Designing a minibinder against a DsrE family protein

The target is a DsrE family protein from Candidatus Acidulodesulfobacterales.

Target sequence: MAKVAVIVLEGTELKESVAKMRHAKIYSKEIKAEGNEIILIFDGNGTKWLDIISNDTSDFDFLNKLFREIQSMGIIYRACDFCSTRKEVKDSLVKKNIELVSEYDGHPNVGRLINEGYQVIVI

Starting binder, our first baseline: GEFRKLVKELVEILEEFIEKDDEEILNKLKEQALKLAEVAKKENYEKVSIIAYFLVDFLEHPYDGDYDEFTKEDLEAIAKALKKYAKQ

Modelled complex:
Amino acid sequence: MAKVAVIVLEGTELKESVAKMRHAKIYSKEIKAEGNEIILIFDGNGTKWLDIISNDTSDFDFLNKLFREIQSMGIIYRACDFCSTRKEVKDSLVKKNIELVSEYDGHPNVGRLINEGYQVIVI
Amino acid sequence: GEFRKLVKELVEILEEFIEKDDEEILNKLKEQALKLAEVAKKENYEKVSIIAYFLVDFLEHPYDGDYDEFTKEDLEAIAKALKKYAKQ
Repeated sequence: MAKVAVIVLEGTELKESVAKMRHAKIYSKEIKAEGNEIILIFDGNGTKWLDIISNDTSDFDFLNKLFREIQSMGIIYRACDFCSTRKEVKDSLVKKNIELVSEYDGHPNVGRLINEGYQVIVI
Repeated sequence: GEFRKLVKELVEILEEFIEKDDEEILNKLKEQALKLAEVAKKENYEKVSIIAYFLVDFLEHPYDGDYDEFTKEDLEAIAKALKKYAKQ
């Protein structure tokens, strides 16, 4: 049993950005299905992805499917506090009760994850 | 304008593809979806850009596991979402 952190830095601005977001979900699902511990962390422009996929309006319902899969599998997800503020999505994420992480100058502490035995994948 | 014309054209091709899963229609759909995504990005229609890029990615990689499988209903939902922007 491994401990894995998948960090989504990728934004929304390119064709490849969408593929990377889909793969962040795929990897999290595969890691969980193999019996490992998984945390999915949205950082930088990735905080915009979390806001988008967690939006349950009809415009994004097909993207909300990604978020529902993360939730239904019991995958732990968090967003960077500082970056959520900079990307202007913090209020939206807080309203949805999404947990923000503020450990090292307002960011997740990747060093702590490594010290706790997490393998880190960055997307 | 040109943006609305591209959205309308993409919706028409998408609906044709839903009706008939044909490779020539699929190739045309991929091409038109990418074109709309890039124009939408350039003109700051962020939601449409994301929707269109997602459609391109789905059409290129339609299967990615049990939880990510997209259906005819998902394609219909995309068409419905895009129709809103044909009127704006």

All structures and outcomes here are computed predictions about the interface, not measurements.

Problem: Assuming the D68W candidate is built, does it beat the baseline at binding the target?

Solution: Probably not; they are predicted to be even. The binder's loop residue Asp68 has no stable partner, whereas tryptophan reaches target Arg22 and Leu66. Binder Phe54 loses target Arg22, however, perhaps offsetting the gain. Only improvements are carried forward, so the baseline stands.

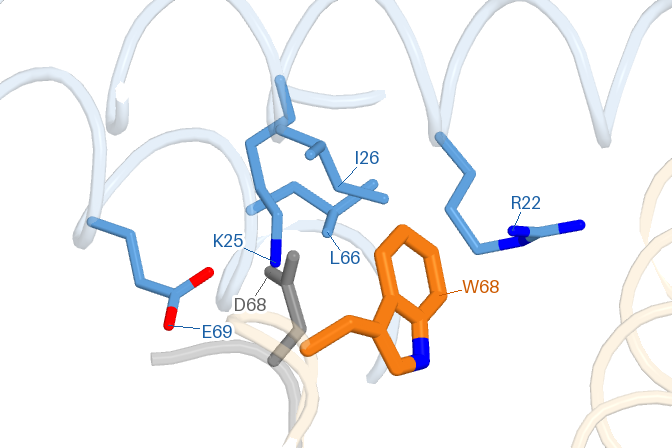
D68W, with the old side chain gray, the new one orange, and target residues including Arg22 and Leu66 blue. Throughout, dashed lines are the polar contacts of just the one model drawn; the text follows the consensus of the predictions, so the two can differ.

Problem: Were the binder to carry D57Y, how would it fare against the baseline?

Solution: Worse, the prediction says. On the binder's third helix, Asp57 forms a salt bridge with target Arg22. Tyrosine still touches target Val18, Ala19 and Arg22, and hydrogen-bonds to the arginine, but that apparently cannot make up for the lost charge pair.

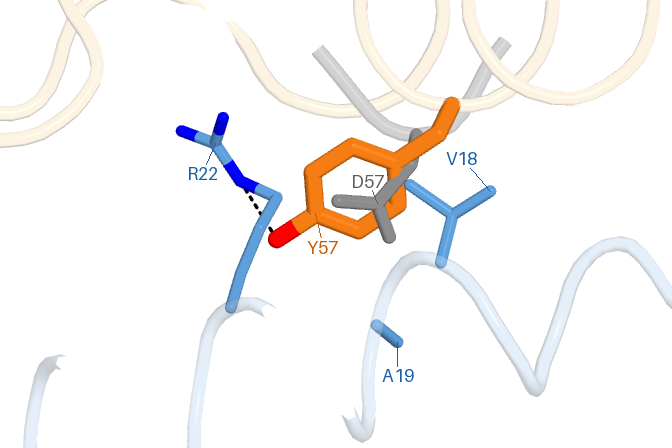
D57Y beside target Val18, Ala19 and Arg22.

Problem: If D68E is made, does binding suffer?

Solution: No, it is expected to hold steady. Glutamate carries the same charge on a longer side chain and, like aspartate, finds no lasting partner. Contacts gained elsewhere bring no clear advantage.

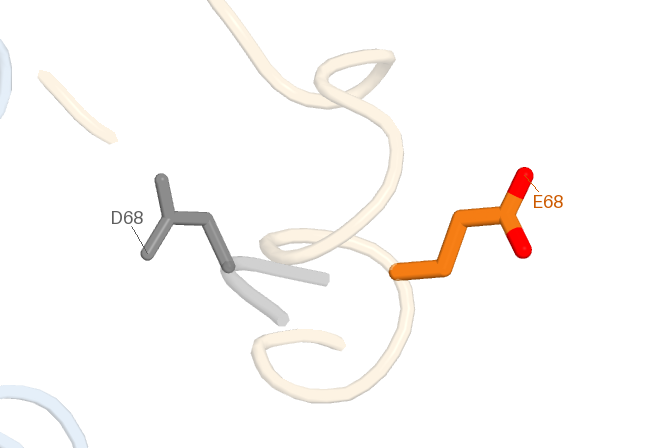
D68E, with the old binder overlaid on the new pose and no target residue near enough to draw.

Problem: Does the D68L candidate outperform the baseline at binding?

Solution: No, they are predicted to perform alike. Leucine engages the target no more than aspartate does. With aromatic, acidic and aliphatic replacements all tying, this position seems to matter little in the present baseline.

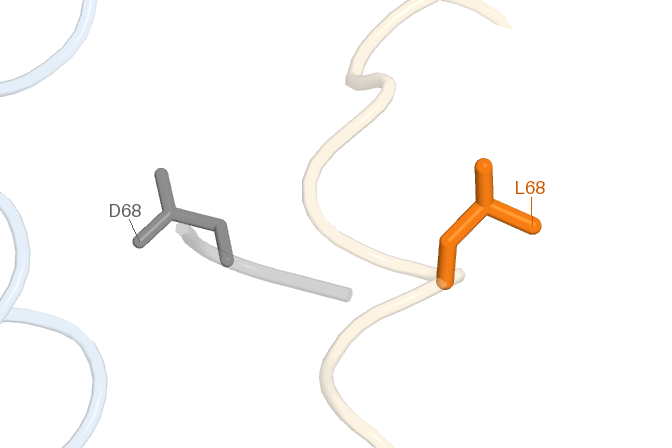
D68L, with the old binder superimposed on the new pose and no target residue within drawing range.

Problem: True or false: a candidate with A37G, I51T and Y53F outperforms the baseline.

Solution: True, predicted binding improves, and this becomes the baseline. Binder Phe53, lacking tyrosine's hydroxyl, keeps target Leu14 and Lys15 and adds the nonpolar Val18. Binder Thr51 meets target Phe60 as well as Phe62, while position 37, on the second helix, has no regular target contact before or after. A snugger fit is plausible, but no single replacement can take the credit.

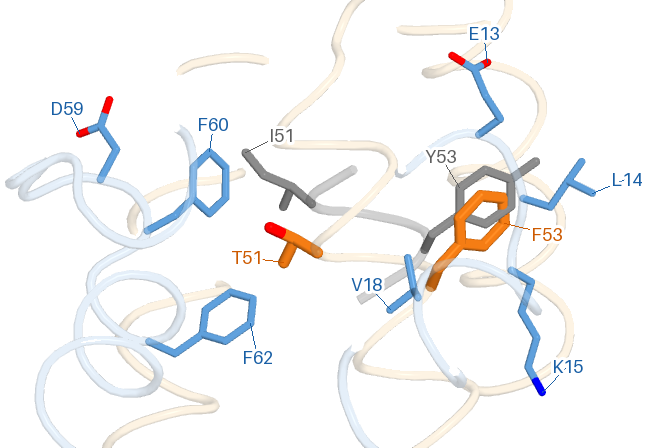
Y53F and I51T among target Leu14, Lys15, Val18, Phe60 and Phe62.

Problem: Assuming we build I50H, does it beat the new baseline?

Solution: No, it is predicted to fall far short. Binder Ile50 nestles against target Thr12, Trp49 and Ile52. Histidine hydrogen-bonds to the target's Thr12 backbone and reaches Leu63, but gives up Trp49. A polar ring probably sits poorly in this largely greasy patch.

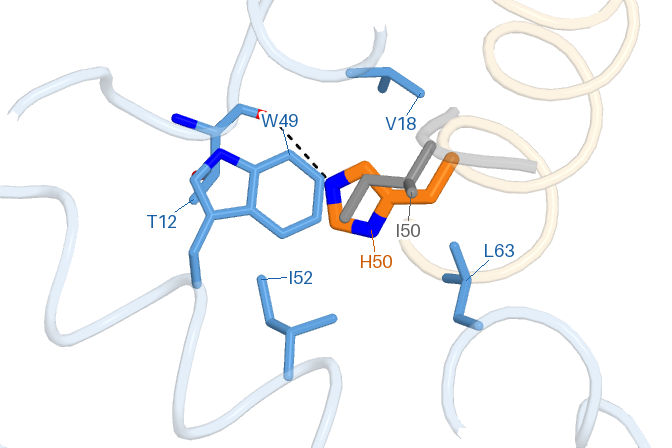
I50H near target Thr12, Trp49, Ile52 and Leu63.

Problem: Were the binder to carry T51F, V56W and E60W, how would it fare?

Solution: Worse than the baseline, as modelled. The rings at binder positions 51 and 56 find only the existing partners: target Phe60 and Phe62 for the first, Lys15 for the second. Binder Trp60 forfeits glutamate's salt bridge to target Lys15. Together they seem to trade a charge pair for unproductive bulk.

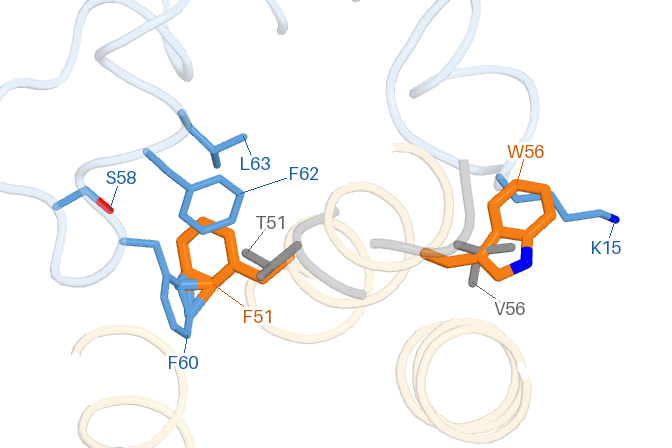
T51F and V56W with target Lys15, Phe60 and Phe62.

Problem: If D57F, E60I and A81L are made, does binding suffer?

Solution: Yes, predicted binding suffers badly. Binder Asp57 pairs with target Lys15 and Arg22, and binder Glu60 with that same lysine; the nonpolar replacements erase these bridges. On the fourth helix, Leu81 touches target Asp59 and Phe60 just as alanine does. Lost charge pairing is the likeliest cause, though the replacements are not tested separately.

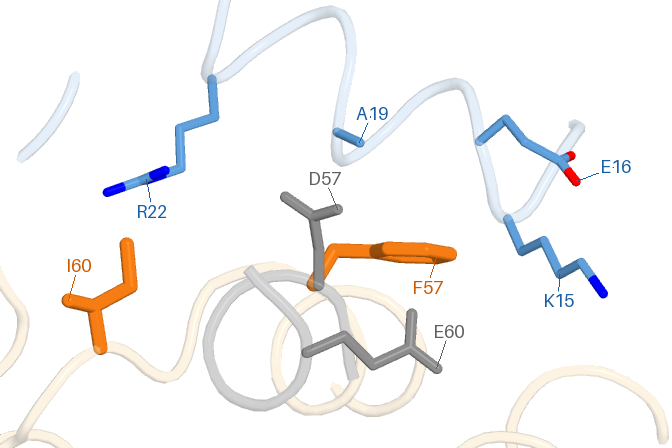
D57F and E60I beside target Lys15, Ala19 and Arg22.

Problem: Does V56A outperform the baseline?

Solution: No, their computed binding is about the same. Binder Val56 rests against target Lys15, which alanine only grazes. That contact appears to contribute little, and valine stays.

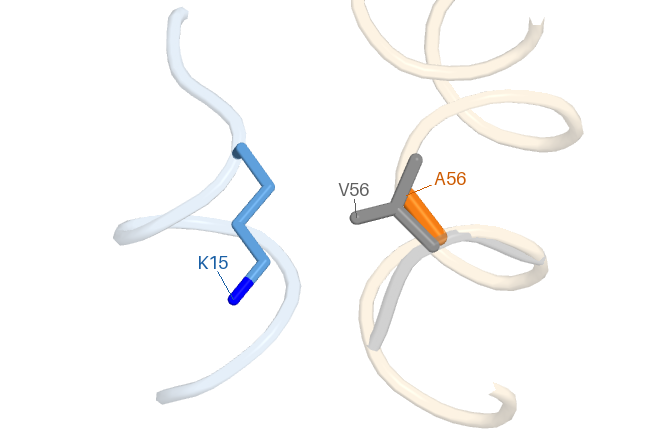
V56A next to target Lys15.

Problem: True or false: I50V binds the target better than the baseline does.

Solution: True in the prediction, and the replacement is kept. Binder Val50 retains target Thr12 and Trp49, lets go of Ile52, and gains Val18 and Leu63. Binder Lys41 also picks up a hydrogen bond to target Thr12. One carbon smaller but still nonpolar, valine may let the third helix settle more comfortably.

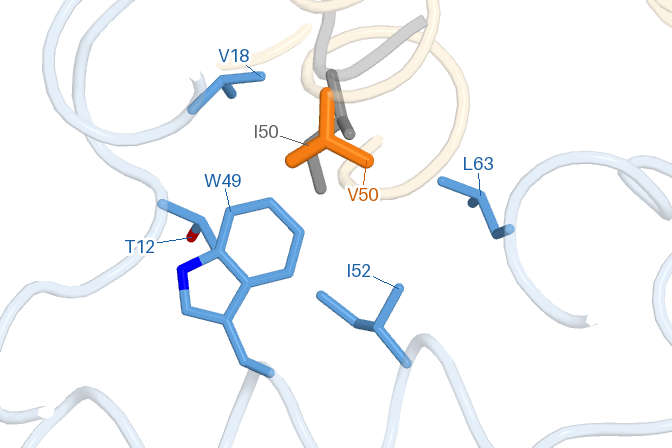
I50V among target Thr12, Val18, Trp49, Ile52 and Leu63.

Problem: Assuming the F70Y candidate is built, does it beat this baseline?

Solution: Probably not; it is expected to fall short. Phe70, in a binder loop, leans on target Phe62, and tyrosine fails to hold that contact. Its added hydroxyl may be awkward to accommodate beside a nonpolar surface.

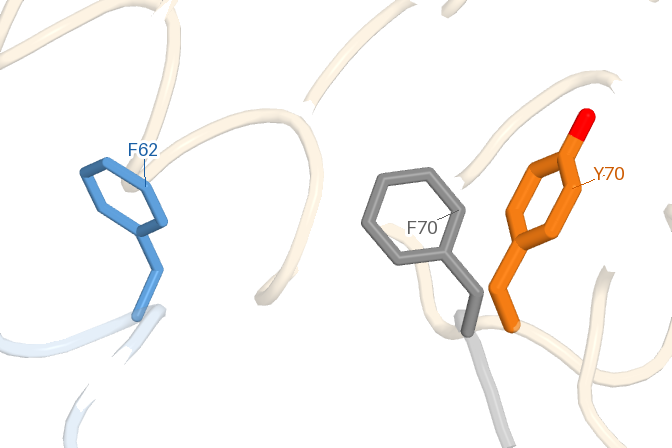
F70Y beside target Phe62.

Problem: Were the binder to carry F58K, how would it compare with the baseline?

Solution: It is predicted to do worse. On the binder's third helix, Phe58 lies against target Arg22, whereas lysine makes no lasting contact. An aromatic face suits arginine's flat, charged end, while another positive charge is probably repelled.

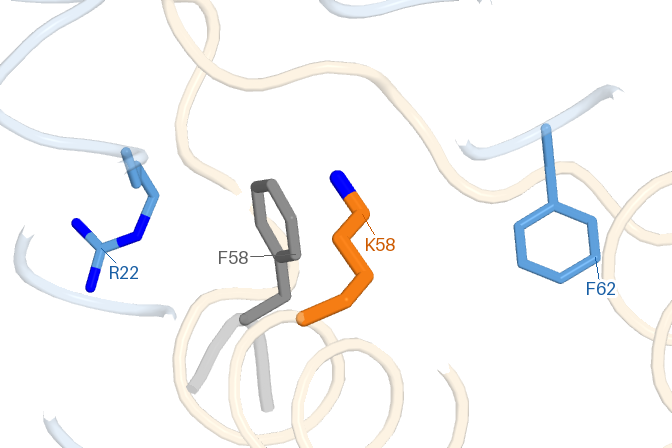
F58K with target Arg22 and Phe62.

Problem: If F53R, Y67A and D68T are made, does binding suffer?

Solution: Yes, modelled binding weakens. Binder Arg53 exchanges packing against target Leu14, Lys15 and Val18 for hydrogen bonds to the target's backbone. In the binder's loop, Ala67 loses tyrosine's hold on target Lys29, Glu30 and Ala33. Binder Asp68, idle at the start, now bridges to target Arg22 and Lys25, and threonine gives that up to touch target Glu69. Any of these losses could contribute.

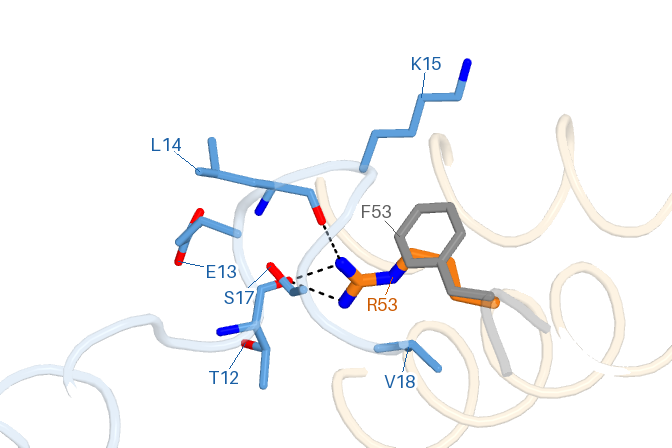
F53R near target Thr12, Leu14, Lys15 and Val18.

Problem: Does the Y85F candidate outperform the baseline?

Solution: Yes, it is predicted to bind better, and it becomes the baseline. Tyr85, on the binder's fourth helix, sits against target Phe60, which phenylalanine merely brushes. The contacts do not explain this gain.

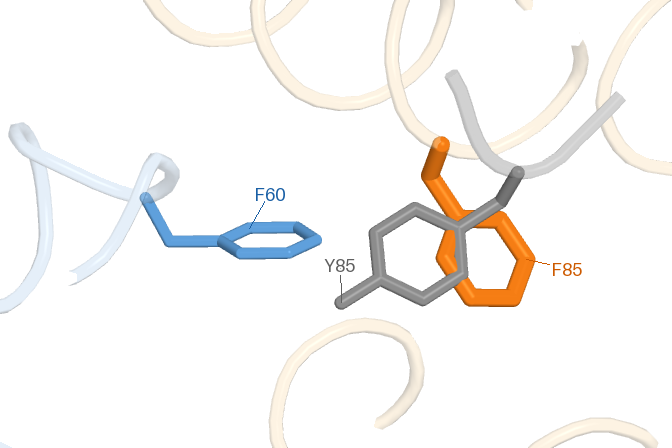
Y85F beside target Phe60.

Problem: True or false: combining T51L, Y63N and F85V improves on the baseline.

Solution: False, predicted binding is far worse. The binder's loop residue Tyr63 touches target Ile26 and hydrogen-bonds to Glu30; the shorter asparagine does neither. Binder Leu51 adds target Phe62, and Val85, like phenylalanine, only skims target Phe60. Suspicion falls on the loop replacement, but the other two are not cleared.

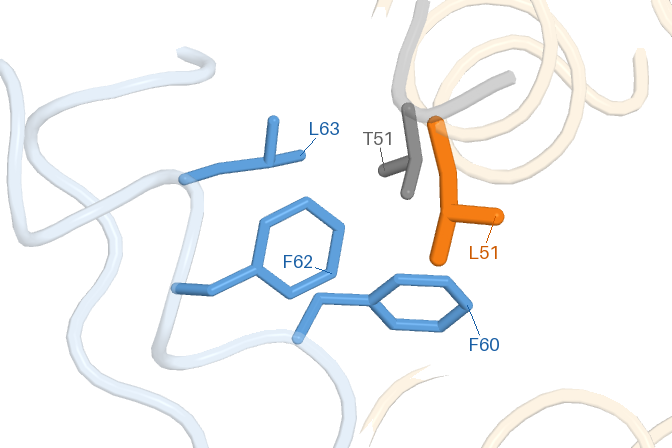
T51L with target Phe60, Phe62 and Leu63.

Problem: Assuming a candidate carries F53Q, F58K and H61Y, does it beat the baseline?

Solution: No, it is expected to trail by a wide margin. Binder Gln53 keeps only Val18 of phenylalanine's target partners, and Lys58 abandons target Arg22 and Phe62. Binder Tyr61 loses the backbone hydrogen bond that His61 makes with target Arg22. F58K is already unfavorable alone, and the others probably deepen the loss.

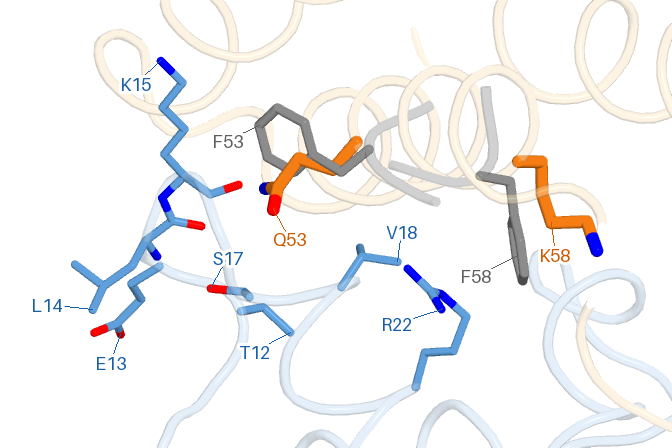
F53Q and F58K near target Leu14, Lys15, Val18 and Arg22.

Problem: Were the binder to carry H61L, how would it fare?

Solution: Far worse than the baseline, by prediction. Leucine touches target Arg22, but the backbone hydrogen bonds linking binder positions 57 and 61 to that arginine disappear. Binder Phe58 also loses target Arg22 and Phe62. Sitting just past the third helix, His61 may hold this stretch of the binder in shape.

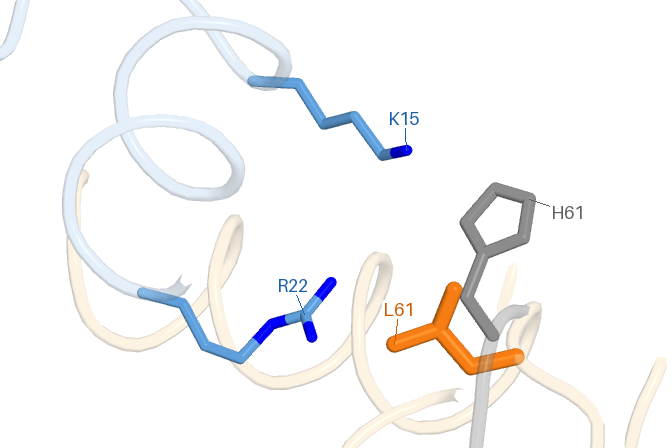
H61L beside target Lys15 and Arg22.

Problem: If F54I is made, does binding suffer?

Solution: Yes, it is predicted to weaken. From the binder's third helix, Phe54 spans target Val18, Trp49, Phe62, Leu63 and Leu66, while isoleucine reaches only Val18. The smaller side chain probably leaves this hydrophobic pocket underfilled.

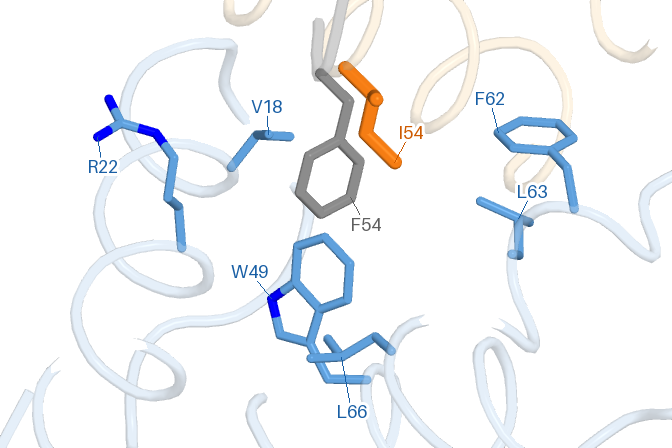
F54I among target Val18, Trp49, Phe62, Leu63 and Leu66.

The best design overall carries A37G, I50V, I51T, Y53F and Y85F. It is predicted to bind far better than the starting binder, and its interface is modelled with confidence.

Final sequence: GEFRKLVKELVEILEEFIEKDDEEILNKLKEQALKLGEVAKKENYEKVSVTAFFLVDFLEHPYDGDYDEFTKEDLEAIAKALKKFAKQ

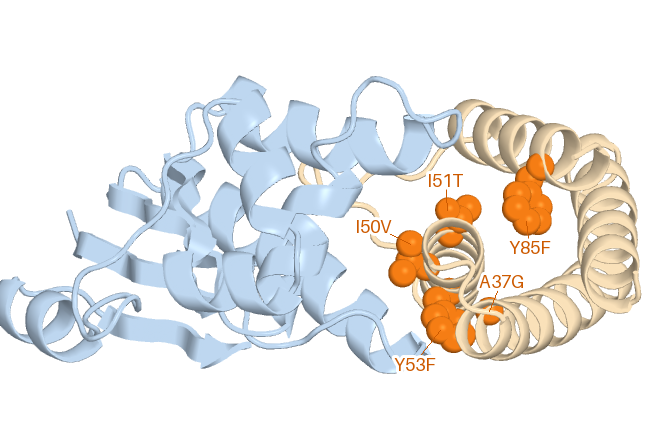
The final complex, with the target pale blue, the binder pale orange, and side chains that differ from the start as orange spheres.

What, then, does this target want? The predictions favor a third helix with a carefully sized nonpolar face: small valine at binder position 50, and phenylalanine at 53 and 54, covering target Leu14, Val18, Trp49 and Leu63. Binder Thr51 and Phe70 extend that surface onto target Phe60 and Phe62. Phenylalanine is also preferred to tyrosine at binder position 85, for unclear reasons.

Beside this core, the predictions favor acidic side chains facing target Lys15 and Arg22, most clearly binder Asp57 and possibly Glu60, with Phe58 and His61 kept around the arginine. The binder's Tyr63, Tyr67 and Asp68 look worth keeping too, though that evidence comes from combined replacements. The predictions discourage polar side chains on the nonpolar face, positive charge beside target Arg22, and extra bulk at the price of a salt bridge.